# Substitutions in a minibinder against a phage ABA sandwich domain

A loop tryptophan, with a second tryptophan directly beside it, offered a broad aromatic surface on the target, a bacterial protein annotated as phage ABA sandwich domain-containing. The binder was a 74-residue helical miniprotein. All structures and binding effects described here were computed, not measured.

Target sequence: MSYDVHIVRTDNWWDADQDPITKDEVDVLIASDAELNWSATDWTDMSDEQGNVIRYFSIAWKGEPFCWWYRHEIRCVWPGEDRLAKMVAIAKVLRARVVGDEGEEYR

Starting binder: MKRSFFDDDDFFFSELKRLAFKIAHENGLSRKTSREFYLLLISFFLENNPDATESELEEYVNEMLEKFKELLKQ

Modelled complex:
């Protein structure tokens, strides 16, 4: 079991739907950052209330699995120092915050 | 369908995690205690729920929260 770090715009990460980071915004971010790519092969799916499939979209950094976008936020398993710094840089571009599961903010 | 290099349990249960923290917080639990609640939920999660809807997950989380509150009284 992992401790996650979240990029969100809300005080509590679980409330991300109240001020969401959209897929379109992440698309623009990735297009503007040569180190980032959507992964074509790293994904998973969940069903919504209507039975529609909702996909977790994985983001690679320098060609390696890094974080993912799902619905309203970007999330990364506890990333270590270098990856945490990249999360902070991404959050700055998105005008968002980096917070851990237990509310710790990283700047 | 399991093509992720991340921790499959956390990735697979992402919505359960969100609901667990949200509902626990709405019921007055600290963020740290909410994480302990989430870890307990994983320990008791039924194998047949990979296709659960958000409503079904909410129902499960609420039911388990009541059991967790009873454990905290001990």
């Amino acid at each position: 079991m992992s401790y996650d770090v979240h990029i969100v715009r809300t005080d509590n990460w679980w409330d991300a739907d109240q001020d969401p980071i959209t897929k379109d915004e992440v698309d623009v971010l990735i297009a503007s950052d040569a180190e980032l790519n959507w992964s074509a092969t790293d994904w998973t799916d969940m069903s919504d209330e209507q039975g529609n499939v909702i996909r977790y979209f994985s983001i690679a950094w320098k060609g390696e699995p890094f974080c993912w976008w799902y619905r309203h936020e970007i999330r990364c398993v506890w990333p270590g120092e270098d990856r945490l710094a990249k999360m902070v840089a991404i959050a700055k571009v998105l005008r968002a915050r980096v917070v851990g599961d237990e509310g710790e903010e990283y700047r | 369908m399991k093509r992720s290099f991340f921790d499959d349990d956390d990735f697979f249960f992402s919505e359960l995690k969100r609901l667990a923290f949200k509902i626990a917080h709405e019921n007055g639990l600290s963020r740290k205690t909410s994480r302990e609640f989430y870890l307990l939920l994983i320990s008791f999660f039924l194998e047949n729920n990979p296709d659960a809807t958000e409503s079904e997950l909410e129902e499960y989380v609420n039911e388990m929260l009541e059991k967790f509150k009873e454990l905290l009284k001990q």

Initially, the binder's N-terminal loop lay against target D42, W43 and P65 through W68. Helix 1 ran from target Y56 to the tryptophans, W13 and W14. Helix 2 met the target's N-terminus and its acidic D101 and E102, while helix 3 reached target E49 and R71.

Each mutant was made from, and compared with, the best design so far, called the incumbent. Substitutions always refer to binder positions.

## M1N/F11P

M1N/F11P left predicted affinity about the same, so the starting design remained the incumbent. Binder M1 had packed against target W43, which asparagine only grazed. In helix 1, proline kept F11's contacts with target T44 and Y56 but not W68. Binder D9 picked up W68 instead, perhaps compensating.

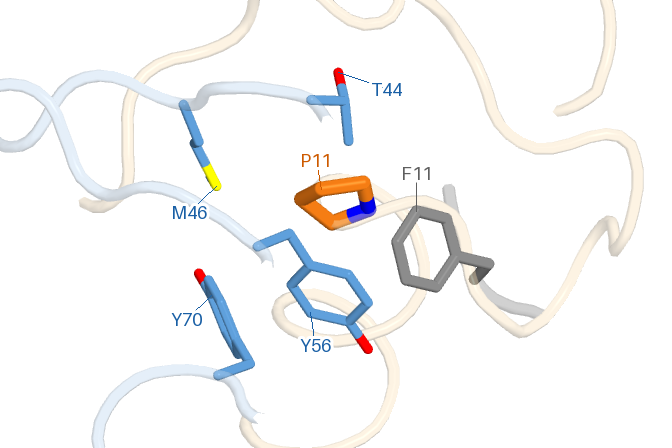
F11P near target T44, M46, Y56 and Y70, with the old side chain gray, the new one orange and target residues blue. Only one of the repeated predictions is pictured each time, with dashes for its possible hydrogen bonds; the text follows the consensus of the predictions, so the two can differ.

## E15L/K32G

E15L/K32G was predicted to diminish binding and was dropped. In helix 1, E15 had formed a salt bridge with target R71 and touched M46; in helix 2, K32 had rested against target E102. The mutant could not be placed reliably, so the loss of charge pairing was only a plausible cause.

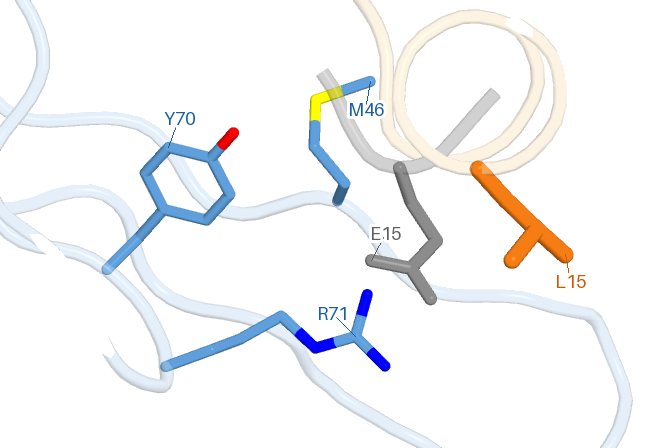
E15L with target M46, Y70 and R71.

## F5L/F11M

With F5L/F11M, predicted affinity was essentially unchanged, and the incumbent stood. Leucine preserved loop position 5's backbone hydrogen bond to target D42 and extended its packing from P65 to F66 and C67. Methionine retained target T44 and Y56 but lost W68. Neither phenylalanine seemed indispensable.

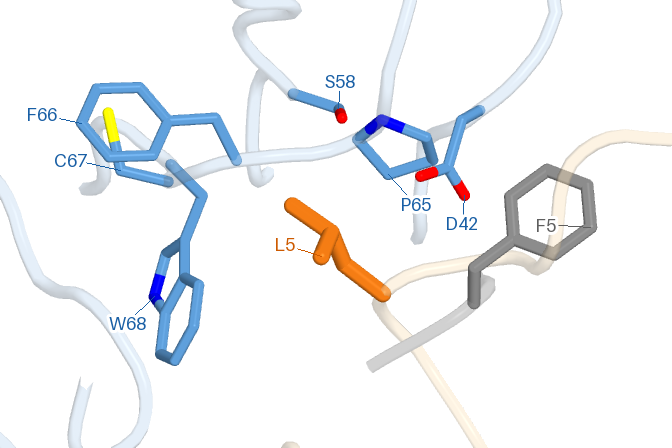
F5L with target D42, S58, P65, F66, C67 and W68.

## R18K/R31P

Predicted affinity increased with R18K/R31P, which became the incumbent. R18, in helix 1, had contacted both target tryptophans but sat near the similarly charged target R71. Lysine kept W14 and, in this model, avoided R71. In helix 2, proline gave up R31's hydrogen bond to target N12 while still packing against W14 and E102. Less repulsion or a stiffer helix start might have helped, but the substitutions were not separated.

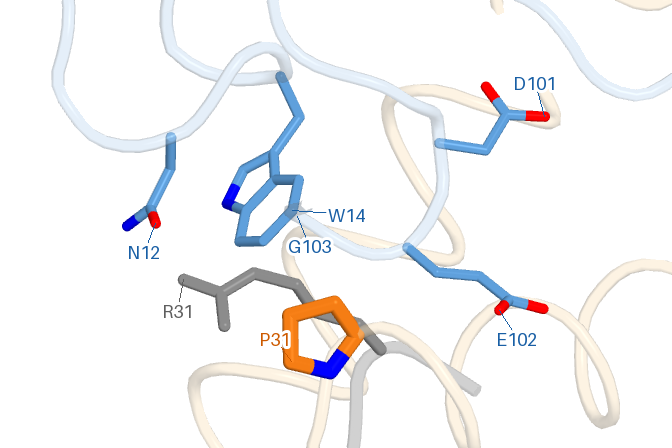
R31P with target N12, W14, D101, E102 and G103.

## D9N/F11P

D9N/F11P was computed to be favorable and was carried forward. Loop residue D9 had merely brushed target M1. As the binder shifted, asparagine packed against target Y56 and W68 and hydrogen-bonded to W68 and R75. Proline kept F11's contacts with target M46 and Y56, relinquishing T44, W68 and a backbone hydrogen bond to Y56. The binder's loop also released target D42 and P65.

F11P had earlier appeared in a neutral pair, so the gain may have required the new amide, alone or together with proline.

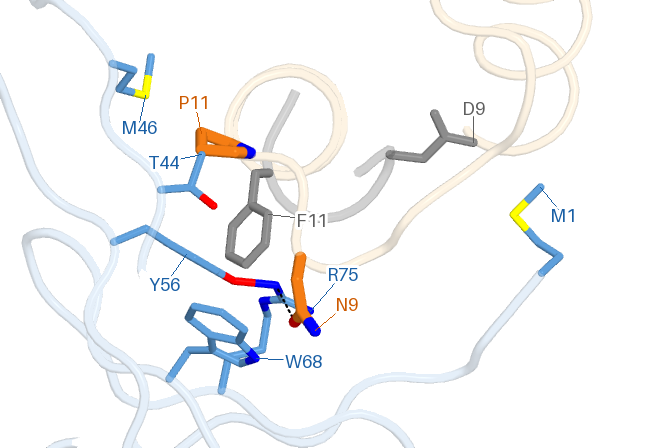
D9N and F11P with target M1, T44, M46, Y56, W68 and R75.

## F6W/N9L

For F6W/N9L, predicted affinity was lower, and neither substitution was kept. Loop residue F6 had packed against target M1, whereas tryptophan found no stable partner. Leucine at position 9 still touched target W68 but lost Y56, and its hydrocarbon side chain could not replace the hydrogen bonds to W68 and R75. Either loss could have mattered.

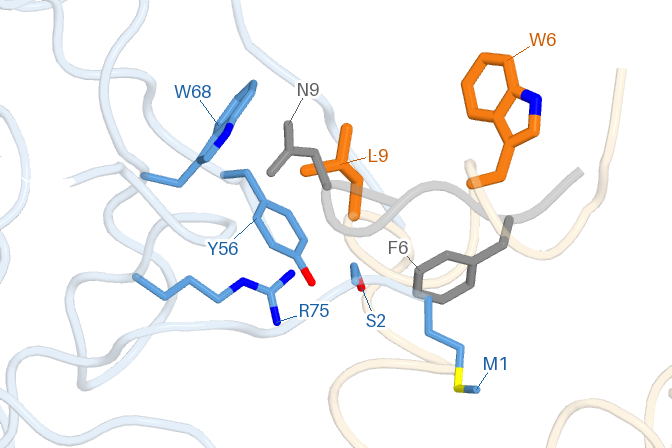
F6W and N9L with target M1, S2, Y56, W68 and R75.

## I42F

I42F had no clear effect on predicted binding and was not adopted. Both side chains reached from helix 2 to target M1, while binder F6 lost its contact there. The larger ring apparently offered no net advantage.

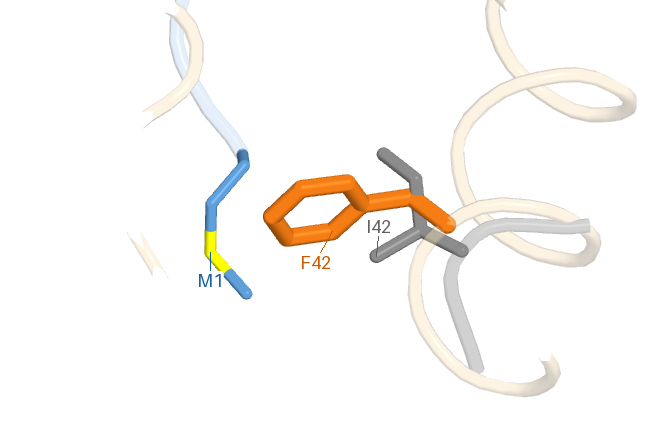
I42F beside target M1.

## P11L

P11L was expected to reduce affinity, so proline stayed. Leucine exchanged target M46 for W68 and made a backbone hydrogen bond to Y56. The binder shifted, breaking F6's contact with target M1 and D8's hydrogen bond to target S2. This single substitution suggested that proline, rigid and lacking a backbone NH, helped position the preceding loop once N9 was present.

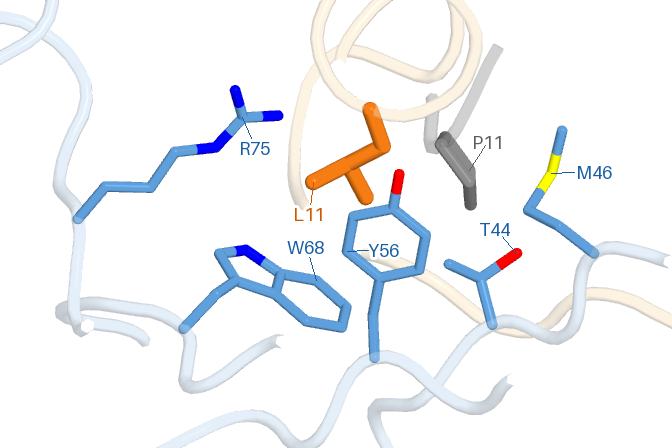
P11L with target T44, M46, Y56, W68 and R75.

## K17Y/R35E

Predicted affinity decreased sharply with K17Y/R35E, which was discarded. K17, in helix 1, had formed salt bridges with target D4 and D101, and R35, in helix 2, with target D101 and E102. No dependable binding geometry emerged for the mutant. Removing both positive charges and adding a negative one probably suited this acidic patch poorly.

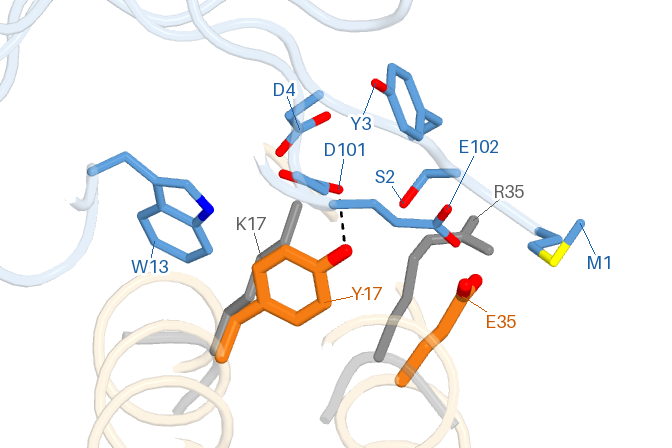
K17Y and R35E with target M1, S2, Y3, D4, W13, D101 and E102.

## F21M/L39V

F21M/L39V was predicted to diminish binding greatly and was set aside. Methionine in helix 1 still touched target W13 and W14, and valine in helix 2 still touched target M1, so contacts alone explained little. A flexible chain may have covered the tryptophans less well than a flat ring. Binder N9 also lost its hydrogen bond to target R75.

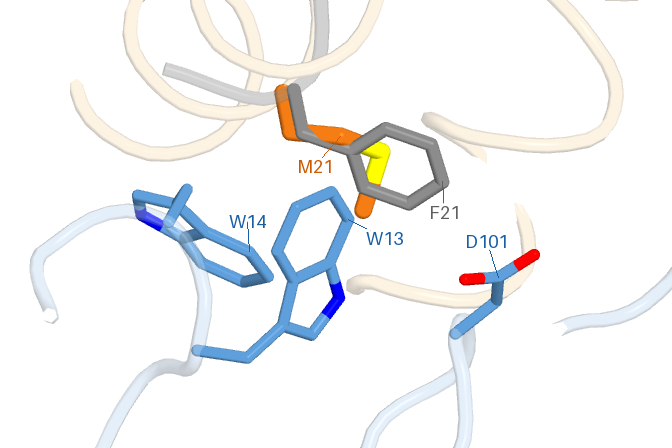
F21M with target W13, W14 and D101.

## P11Q/I42L

P11Q/I42L was computed to be strongly unfavorable, leaving the incumbent in place. Glutamine traded target M46 for W68 and a backbone hydrogen bond to Y56, while leucine lost I42's steady contact with target M1. The binder moved, and D8 again let go of target S2. The resemblance to P11L pointed toward position 11, although I42L may have added to the cost.

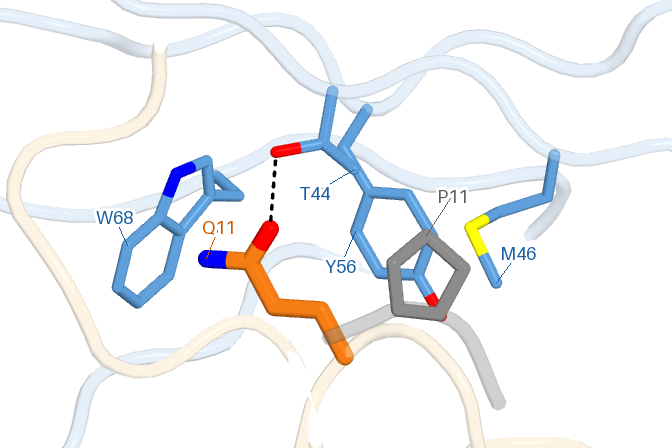
P11Q with target T44, M46, Y56 and W68.

## L39R/E54P

L39R/E54P was expected to enhance affinity and became the new incumbent. Arginine, like leucine, packed against target M1, which binder R35 now touched as well. In helix 3, E54 had lain close to another carboxylate, target E49; proline kept that contact without the charge. Relief of repulsion was a reasonable explanation, though L39R could have contributed.

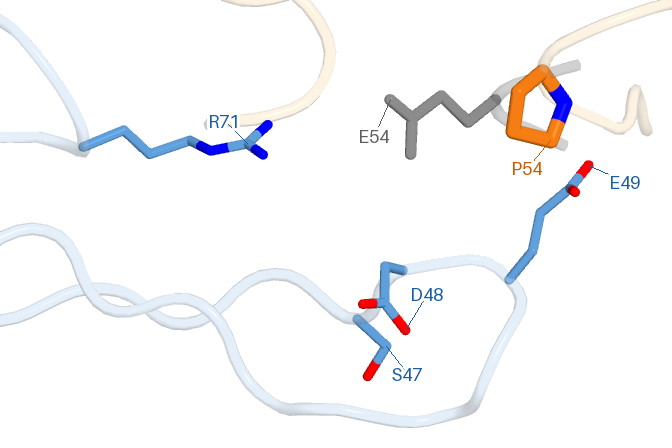
E54P with target S47, D48, E49 and R71.

## D8T/Y38F

Predicted affinity was much lower for D8T/Y38F, and the pair was rejected. Loop residue D8 had hydrogen-bonded to target S2 and, through a backbone interaction, to R75, while packing against V77. Threonine only rested against S2. In helix 2, phenylalanine preserved Y38's contact with target M1. The loop's lost hydrogen bonds were the more visible change, but removal of the tyrosine hydroxyl was not tested alone.

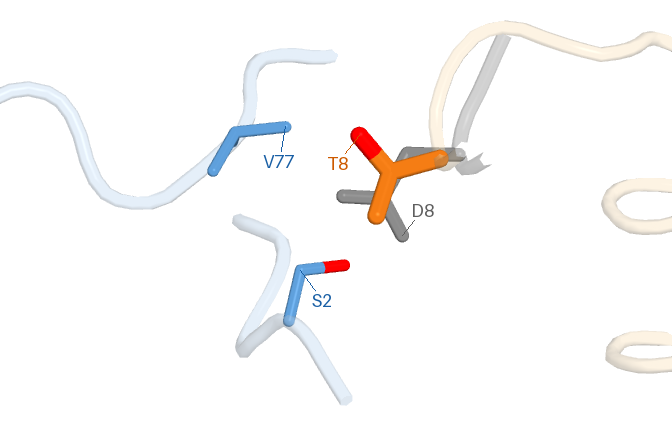
D8T with target S2 and V77.

## F12E/F21W

F12E/F21W caused a large decrease in predicted affinity and was not kept. Glutamate packed against target M46, which F12 had hardly reached. Tryptophan retained F21's partners, target W13 and W14, and added D101 and E102. However, the binder shifted, separating P11 from target M46 and K32 from target E102. The bulkier ring or the new charge in helix 1 may have disturbed the overall fit.

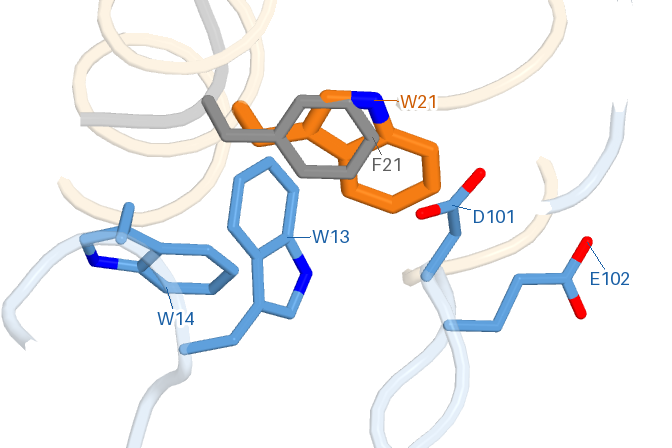
F21W with target W13, W14, D101 and E102.

## P11I/K17T

With P11I/K17T, predicted affinity fell steeply, and the incumbent was retained. Isoleucine kept target Y56 and gained W68 but lost T44 and M46, as the binder shifted once more. Short, neutral threonine could not reproduce K17's salt bridges to target D4 and D101 and scarcely reached W13. Both substitutions were plausible liabilities.

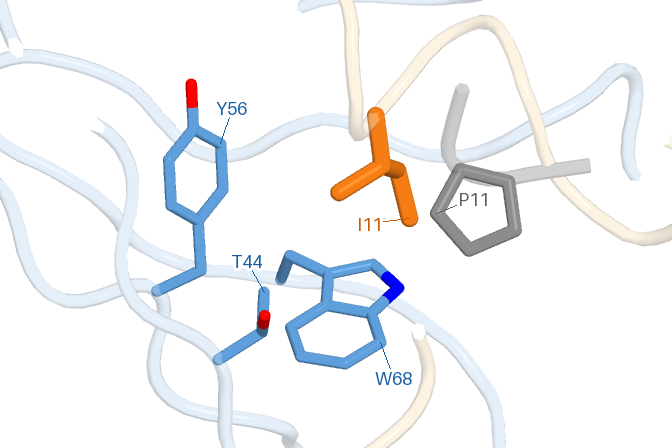
P11I with target T44, Y56 and W68.

## R35W

R35W alone was predicted to diminish binding severely, so arginine stayed. Tryptophan packed against target Y3, D101 and E102, but the salt bridges to D101 and E102 disappeared, along with the hydrogen bond to the S2 backbone and the M1 contact. Bulk apparently could not replace a charged hydrogen-bond donor here.

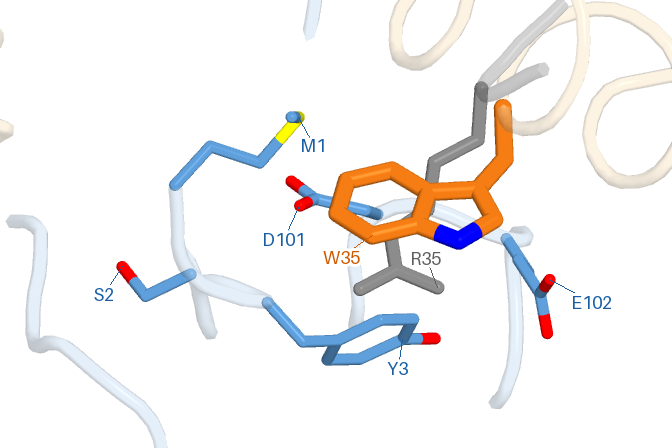
R35W with target M1, S2, Y3, D101 and E102.

## F12R/H25S

F12R/H25S was computed to be unfavorable and was dropped. In helix 1, arginine made fuller contact with target M46 than F12 had, and serine still touched target W14, as H25 had. These contacts did not account for the decline, although serine offered less surface to the tryptophan than a histidine ring.

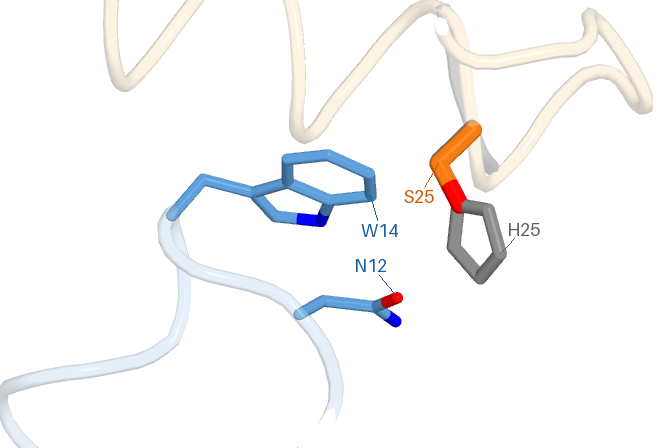
H25S with target N12 and W14.

## F21V/R35K

Predicted affinity was far lower with F21V/R35K, and neither substitution survived. Valine still met target W13 and W14, though with a smaller surface. Lysine kept the salt bridge to target D101 but lost R35's interactions with M1, S2, Y3 and E102. Binder E15 also lost its salt bridge to target R71. Arginine's broad guanidinium group may have linked partners that lysine could not, but F21V confounded the comparison.

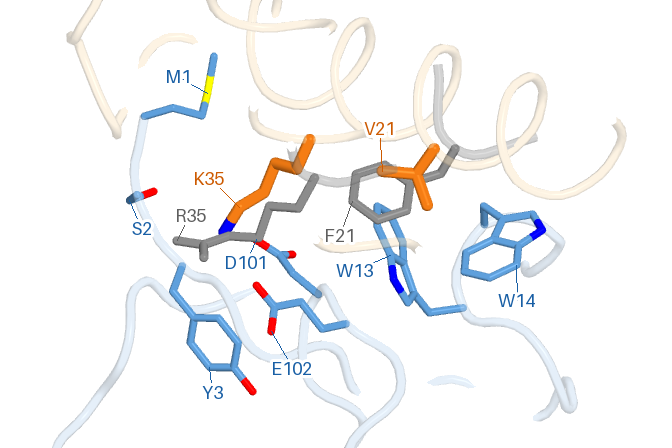
F21V and R35K with target M1, S2, Y3, W13, W14, D101 and E102.

## P54L

P54L was predicted to boost binding and took over as the incumbent. Proline had rested against target E49, whereas leucine packed against target M46, a better chemical match for a hydrophobic side chain. Binder D8 also gained a backbone hydrogen bond to target Y56. Position 54 thus seemed to benefit from nonpolar reach and did not require proline.

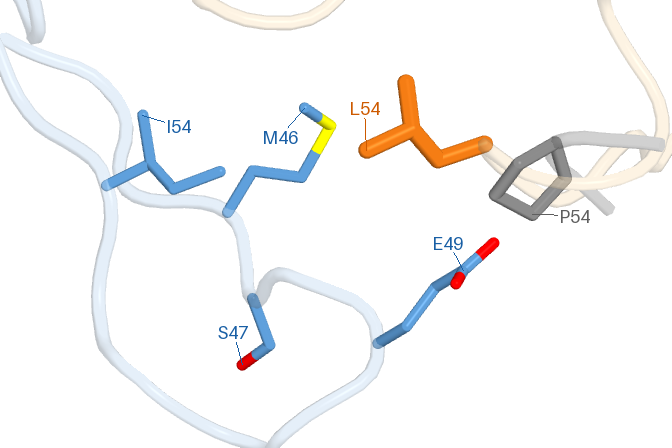
P54L with target M46, S47, E49 and I54.

## The resulting design

The best design carried D9N/F11P/R18K/R31P/L39R/E54L. Its predicted affinity was much higher than that of the start, and its interface was modelled with confidence.

Final binder: MKRSFFDDNDPFFSELKKLAFKIAHENGLSPKTSREFYRLLISFFLENNPDATLSELEEYVNEMLEKFKELLKQ

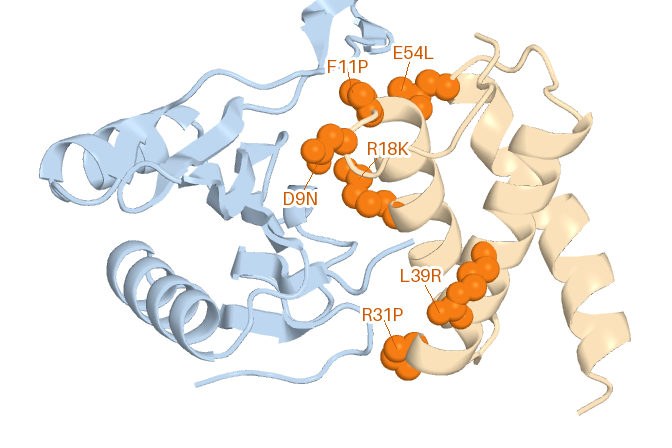
The final complex, with the target pale blue, the binder pale orange and side chains that differ from the start as orange spheres.

## What the predictions favored

At the target's acidic patch of D4, D101 and E102, the predictions favored long, positive side chains: binder K17 and R35. The evidence was clearest for R35, which was also tested alone. Against target W13 and W14, they favored F21, with H25 alongside, although these positions were only changed in pairs.

Around target S2, Y56, W68 and R75, the preferred arrangement was hydrogen bonding from binder D8 and N9, followed by P11 to start helix 1. Binder E15 supplied a negative partner for target R71, and hydrophobic L54 suited target M46. Target M1 was covered by binder F6, Y38, R39 and I42, with no predicted gain from phenylalanine at position 42.

The predictions argued against removing positive charge from the acidic patch, replacing P11 in this arrangement, or stripping hydrogen bonds from the loop, and more tentatively against resizing F21 or placing a carboxylate beside target E49. Added local contacts were no advantage in the models when the rest of the binder shifted away from its partners.